Q: The target is phenylalanyl-tRNA synthetase subunit beta from Chitinophagaceae.

Target sequence: MSQVIEEKIKQIQEKLIQLCRRNAAIEKENSLLKEALEEQKTAAANAQTNMEAMQQQLDIARYGNSEMNPTERKAFEKRINTYLKEIDKCIALLSV

Starting binder: SIREAIEKKVEVIRELRDALKDSVESAPPKEIAKILIELLKEVQEALNLAIELKREERERERRERGGGGRERN

Structure prediction before any mutation:
């Protein structure tokens, strides 16, 4: 037998261990990527539902009484700024 | 490509958003609502495209993995 054969067996064993570790790392990365994808799809679907609800609420301002006292105007502005914050989240989602 | 279409819509979205921010304190509520409704429409269309892009990326990953098998030595 020989020391050369034992050395080759050790090299093969080490390569197998490395491949197993790399495969496990790839599986973990793949699982994390799949989870991130599903989270992004859910966030996009939720944003779309929120946008539809916001459009329905805005019809009142578009077709309703156009006169607002200062208190009503500030409440309207606050609601618009809330919608703008939601849109900023959507822009961030779309930019990645 | 879908990514290019998303990027173009994001540019329009940013322009509408900036215009709305400049108008929110002074424009009539009817004009503000009109701009925001158009902005929301563009965002909805961009989100639909983003969902489709993610589906294509996941399918491409599956094809690159050789039909569900793993690389082996």
């Amino acid at each position: 037998m020989s020391q050369v054969i034992e050395e080759k067996i050790k090299q093969i064993q080490e390569k197998l261990i490395q491949l197993c570790r790399r495969n496990a790392a790839i599986e973990k990365e793949n699982s994390l990527l799949k989870e991130a994808l599903e989270e992004q799809k859910t966030a996009a679907a939720n944003a779309q539902t929120n946008m539809e609800a916001m459009q329905q609420q805005l019809d009142i301002a578009r077709y309703g009484n156009s006169e607002m006292n200062p208190t009503e105007r500030k409440a309207f502005e606050k609601r618009i700024n809330t919608y703008l914050k939601e849109i900023d989240k959507c822009i961030a989602l779309l930019s990645v | 490509s879908i990514r290019e279409a998303i990027e173009k819509k994001v540019e329009v979205i940013r322009e509408l958003r900036d215009a709305l921010k400049d108008s929110v304190e002074s424009a009539p509520p009817k004009e503000i609502a009109k701009i925001l409704i158009e902005l929301l429409k563009e965002v909805q269309e961009a989100l639909n495209l983003a969902i489709e892009l993610k589906r294509e990326e996941r399918e491409r990953e599956r094809r690159e993995r050789g039909g569900g098998g793993r690389e082996r030595n």

A: Every structure and binding outcome here is a computational prediction, with no assay behind it.

Q: Would Glu25→Gln in the binder help or hurt the interaction with the target?

A: Neither, really, by prediction, so the starting design remains the baseline. Glu25 sits in a binder loop and only grazes the target's Arg73 and Glu77. The neutral glutamine rests against Glu77 and makes a backbone hydrogen bond to Arg73, but these contacts bring no clear benefit.

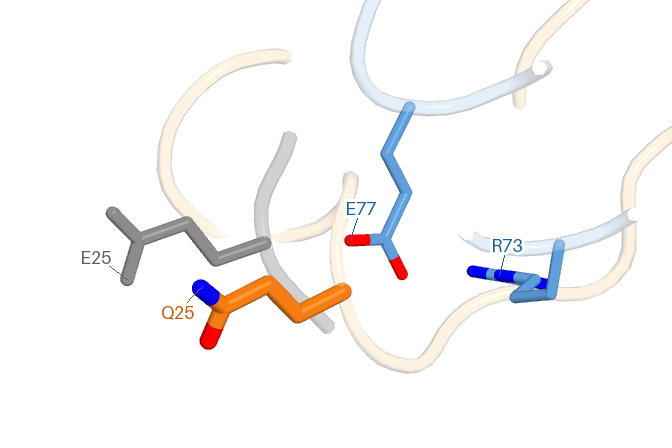
Glu25→Gln, with the old side chain in gray, the new one in orange, and target residues Arg73 and Glu77 in blue. These views use one predicted model apiece and draw its polar contacts as dashes; a bond that most other predictions lack is treated as absent in the text.

Q: Is Arg70→His tolerated without loss of affinity?

A: Yes, predicted affinity is about the same, and the baseline stays. Neither side chain at this binder loop position makes lasting contact with the target.

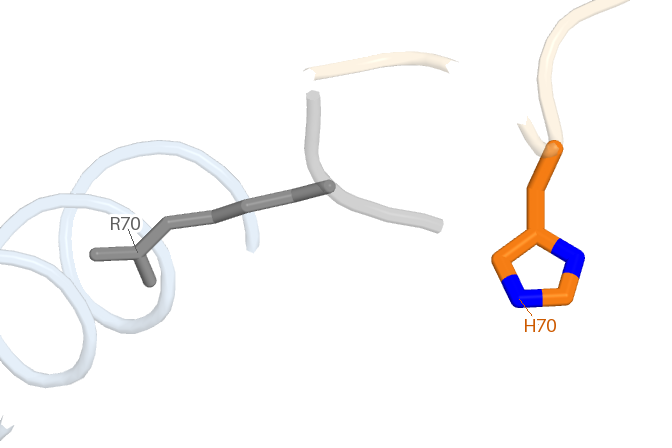
Arg70→His, with the old binder laid onto the new pose and no target residue near enough to draw.

Q: Can I order Ile37→Glu + Glu61→Asp without worrying about losing binding?

A: Binding is expected to hold steady, though the pair is not carried forward. Both sit in the binder's second helix. Ile37 lies against the target's Leu58, whereas Glu37 forms a salt bridge with its Arg62. Binder Glu61 has no stable contact, and Asp61 just brushes target Leu33. The salt bridge may offset the lost hydrophobic contact, but the mutations' effects cannot be separated.

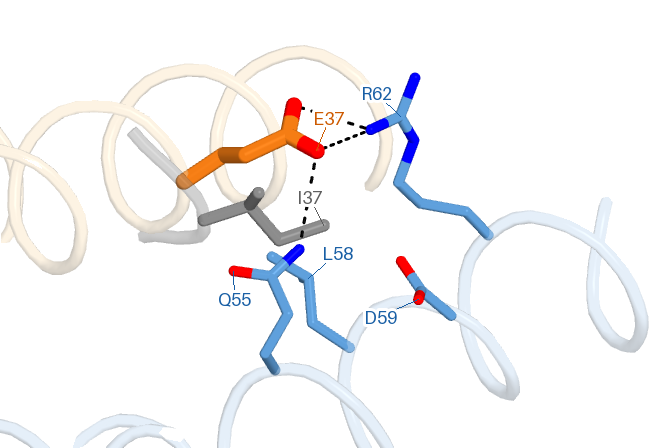
Ile37→Glu, with target residues Gln55, Leu58, Asp59 and Arg62.

Q: How would Gln44→Lys change the interaction with the target?

A: It likely wouldn't change it, the predictions say, so Gln44 stays. This second-helix glutamine leans on the target's Met51, while lysine finds no steady partner. That particular contact seems dispensable.

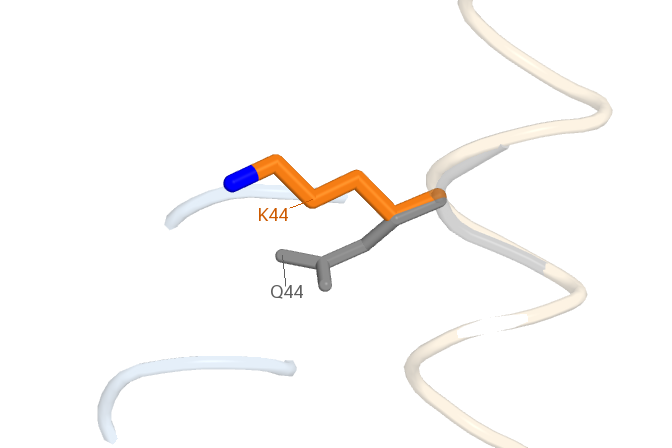
Gln44→Lys, with the old binder superimposed on the new pose and no target residue within drawing range.

Q: Would Lys41→Tyr help or hurt?

A: Neither, in the model, and the baseline is unchanged. Lys41, in the binder's second helix, has no persistent contact with the target, and the aromatic ring gains none.

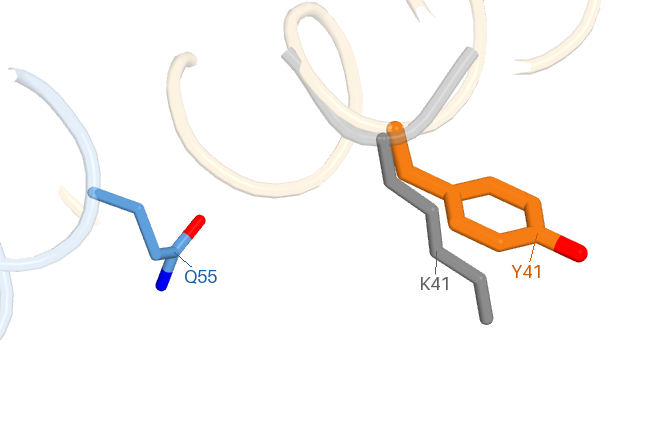
Lys41→Tyr, with target residue Gln55.

Q: Is Lys41→Arg tolerated?

A: Yes, with computed affinity essentially unchanged, so the baseline keeps lysine. Arginine preserves the positive charge and just reaches the target's Gln55, where lysine has no steady contact. So light a touch apparently adds little.

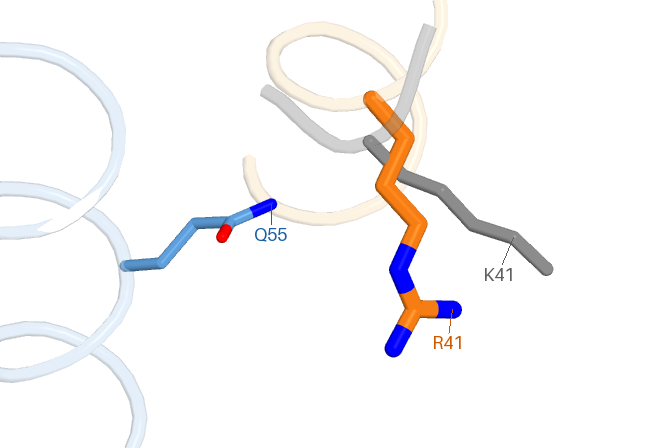
Lys41→Arg, with target residue Gln55.

Q: Can I make Lys30→Val without losing binding?

A: Yes, predicted binding holds level, and the baseline stands. Near the start of the binder's second helix, Lys30 skims the target's Ala61, and valine skims its Gly64 instead. One marginal contact replaces another.

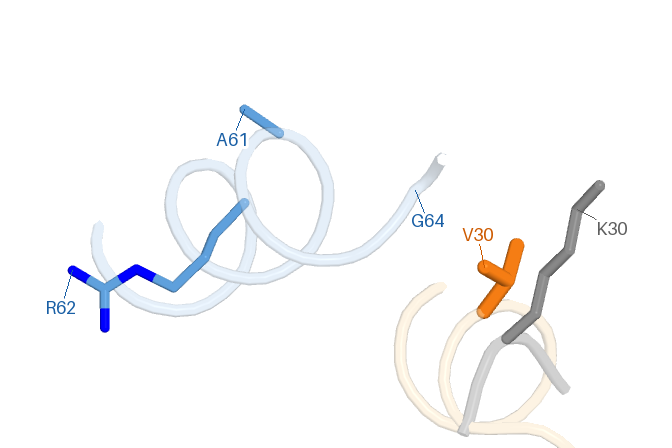
Lys30→Val, with target residues Ala61, Arg62 and Gly64.

Q: How would Leu36→Ala change the interaction?

A: It is predicted to strengthen it, and this mutant becomes the baseline. Leu36, in the binder's second helix, presses against the target's Tyr83. Alanine has no steady target contact, and the binder shifts its pose. Losing a contact does not itself explain a gain, but a smaller side chain may let the helices settle together more comfortably.

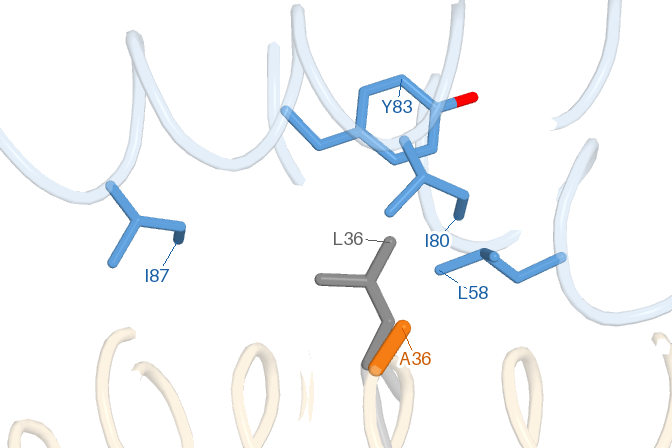
Leu36→Ala, with target residues Leu58, Ile80, Tyr83 and Ile87.

Q: Would adding Leu40→Val help or hurt?

A: Help, by prediction, so it joins Ala36 in the baseline. One turn further along the binder helix, Leu40 touches the target's Met51, while valine meets both Met51 and Met54. Elsewhere, binder Ile6 reaches target Leu94, binder Leu47 reaches target Ala44, and binder Lys30 hydrogen-bonds to the backbone of target Gly64, although binder Val43 leaves target Ile87. The shorter, still hydrophobic side chain plausibly allows a closer fit.

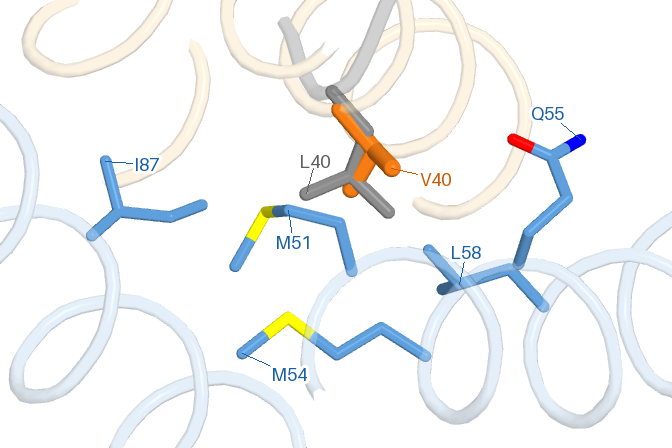
Leu40→Val, with target residues Met51, Met54, Gln55, Leu58 and Ile87.

Q: Is Ala36→Leu tolerated now that Val40 is in place?

A: No, predicted affinity falls sharply, and Ala36 stays. In this baseline the alanine nestles against the target's Leu58. Leucine keeps that contact and adds target Tyr83, but the recently gained contacts of binder Ile6 and Lys30 vanish, as does a salt bridge from binder Arg58 to target Glu38. Extra bulk here appears to disturb distant parts of the interface.

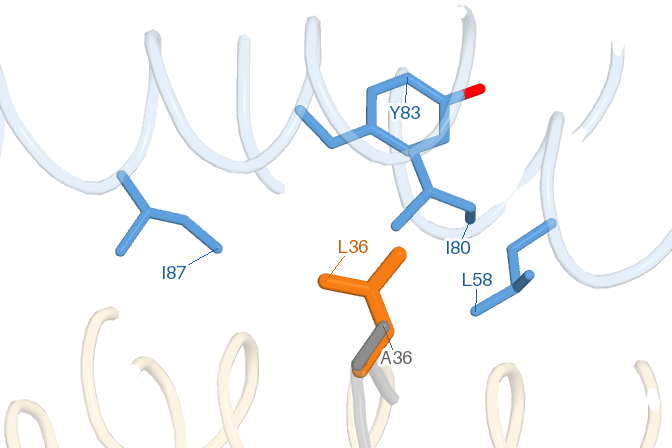
Ala36→Leu, with target residues Leu58, Ile80, Tyr83 and Ile87.

Q: Can I order Leu20→Phe + Glu61→Ala without worrying about binding?

A: No, binding is expected to drop steeply, so the baseline stands. In the binder's first helix, Phe20 contacts the target's Ile80 and Leu84, just as leucine does. In the second, Glu61 brushes target Asn30 and Leu33, and alanine only Leu33. Binder Ile6 and Lys30 again lose their contacts with target Leu94 and Gly64, while some new contacts form elsewhere. The ring may be too bulky for this patch, but neither mutation can be blamed alone.

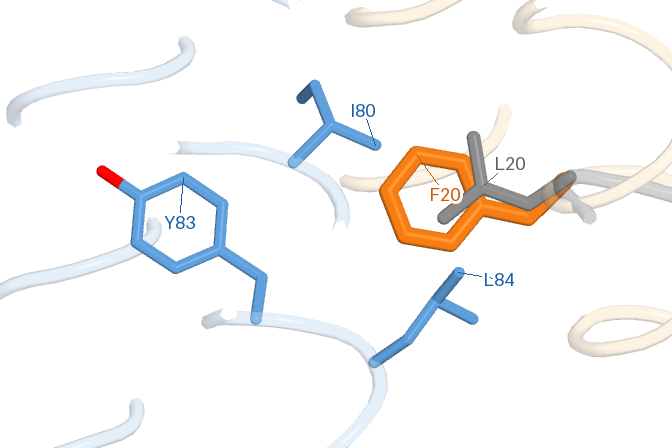
Leu20→Phe, with target residues Ile80, Tyr83 and Leu84.

Q: How would Arg17→Lys + Lys54→Asn change the interaction?

A: It would strengthen it, according to the model, and both enter the baseline. In the binder's first helix, Lys17 keeps arginine's salt bridge to target Asp88 and also lies against target Leu84. In the second, Lys54 contacts target Leu37 and Gln40, hydrogen-bonding to the latter, whereas asparagine's short amide bonds to the backbone of Leu37. Binder Arg55 also no longer sits near target Lys41, which may ease repulsion between positive charges. The credit belongs to the pair.

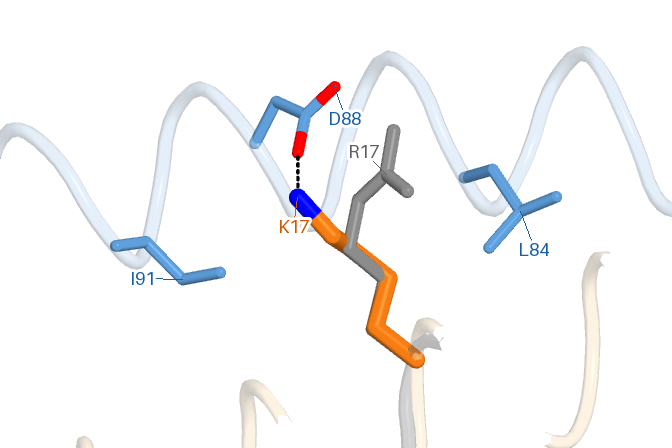
Arg17→Lys, with target residues Leu84, Asp88 and Ile91.

Q: Would Ala36→Ile + Asn54→Tyr help or hurt?

A: Hurt, and badly, by prediction, so neither is kept. Ile36 touches target Leu58 as alanine does, while Tyr54 rests on target Leu37 without asparagine's hydrogen bond. Binder Pro29 loses target Phe76, and binder Ala33 loses target Ala61 and Arg62. Those losses fit the idea of crowding at binder position 36, though the tyrosine could also contribute.

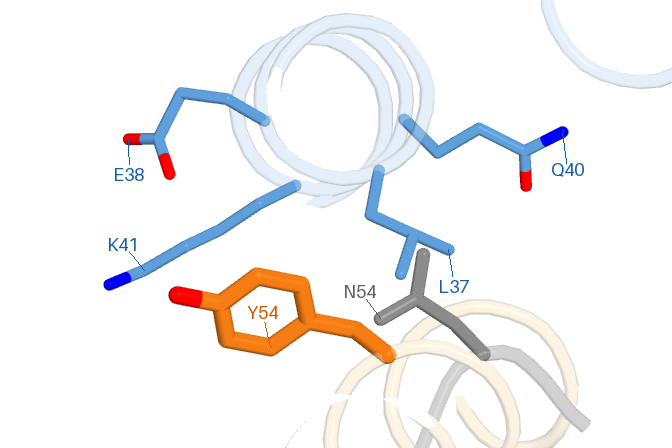
Asn54→Tyr, with target residues Leu37, Glu38, Gln40 and Lys41.

Q: Is Ala36→Glu tolerated without loss of affinity?

A: No, the computed loss is large, and alanine remains. Glutamate contacts the target's Gln56 and Tyr83 in place of Leu58, and the binder repositions. Despite new contacts elsewhere, binder Lys17 parts from target Leu84, and binder Lys30 from target Arg62. A longer, charged side chain probably fits poorly in this largely hydrophobic spot.

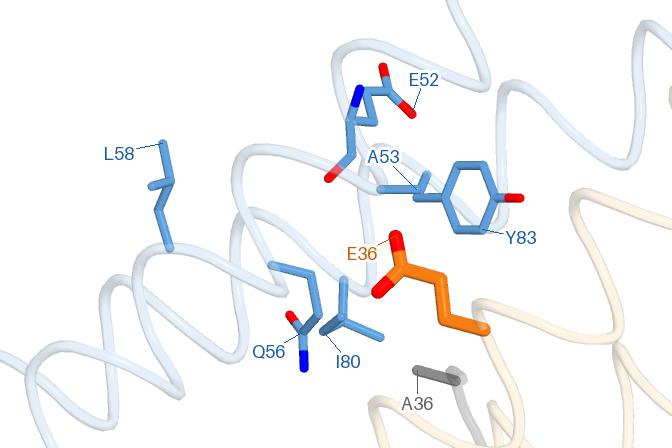
Ala36→Glu, with target residues including Gln56, Leu58, Ile80 and Tyr83.

Q: Can I make Arg65→Phe without losing binding?

A: Yes, binding is predicted to hold steady, and the baseline keeps arginine. Far along the binder's second helix, Arg65 both rests against and hydrogen-bonds to target Asn30. Phenylalanine keeps only the packing, which suggests that the bond contributes little.

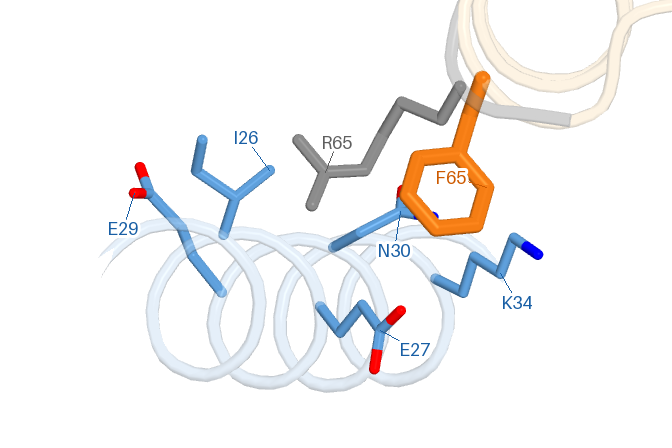
Arg65→Phe, with target residues Ile26, Glu27, Glu29, Asn30 and Lys34.

Q: How would Leu20→Ile change the interaction?

A: No real change is expected, and Leu20 stays. The binder's leucine spans target Ile80 and Leu84, while isoleucine holds only Leu84. Nearby, binder Glu25 gains a backbone hydrogen bond to target Arg73 but approaches the target's similarly charged Glu77. A hydrophobic side chain of the same size seems acceptable here.

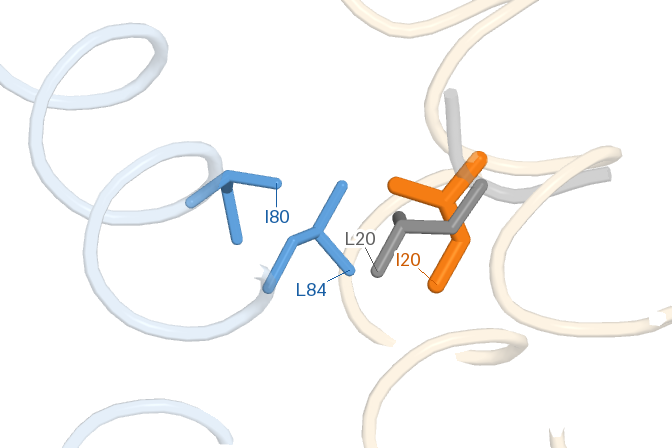
Leu20→Ile, with target residues Ile80 and Leu84.

Q: Which design comes out best overall?

A: The one carrying Arg17→Lys + Leu36→Ala + Leu40→Val + Lys54→Asn. It is predicted to bind far better than the start, and its interface is modelled with confidence.

Final binder: SIREAIEKKVEVIRELKDALKDSVESAPPKEIAKIAIELVKEVQEALNLAIELNREERERERRERGGGGRERN

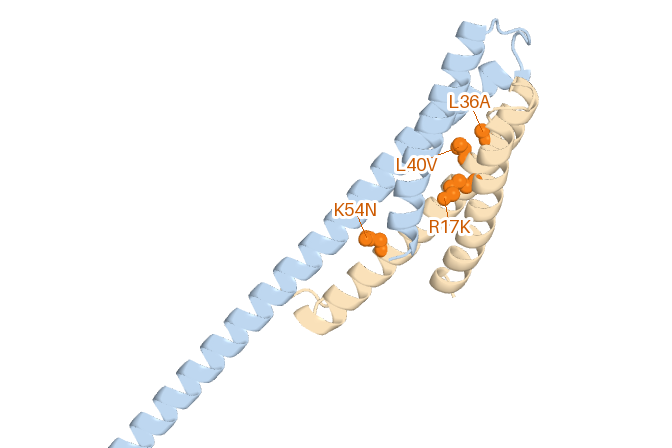
The whole final complex, with the target in pale blue, the binder in pale orange, and side chains that differ from the start as orange spheres.

Q: What does this target want from a binder?

A: The predictions favor a long hydrophobic face built from both binder helices. On the first, Ile6, Val10 and Ile13 cover the target's Leu94 and Ile91, while Leu20 and Val24 cover its Ile80 and Leu84 patch. On the second, Pro29 and Ile32 meet target Phe76, Leu39 meets target Ile87, Val43 meets target Met51 and Cys90, and Ala46 and Leu47 meet target Leu94. Most of these are never mutated, so their importance is inferred from contacts.

The clearest preferences are for modest size in the middle of that face: alanine at binder position 36, against target Leu58, and valine at 40, against target Met51 and Met54. Leucine or isoleucine serves at 20. Around this core, the favored design has a positive charge at 17 facing target Asp88 and an amide at 54 bonding to the target backbone, with lysine and asparagine supported only as a pair. Binder Arg58 adds a salt bridge to target Glu38. The substitutions at binder positions 25, 30, 41, 44, 65 and 70 make little predicted difference.

Above all, the predictions argue against bulk or negative charge at binder position 36. Aromatic rings at 20 and 54 also warrant caution, though each appears only alongside another mutation. On this target, a larger side chain can add a local contact and still worsen the modelled fit of the whole interface.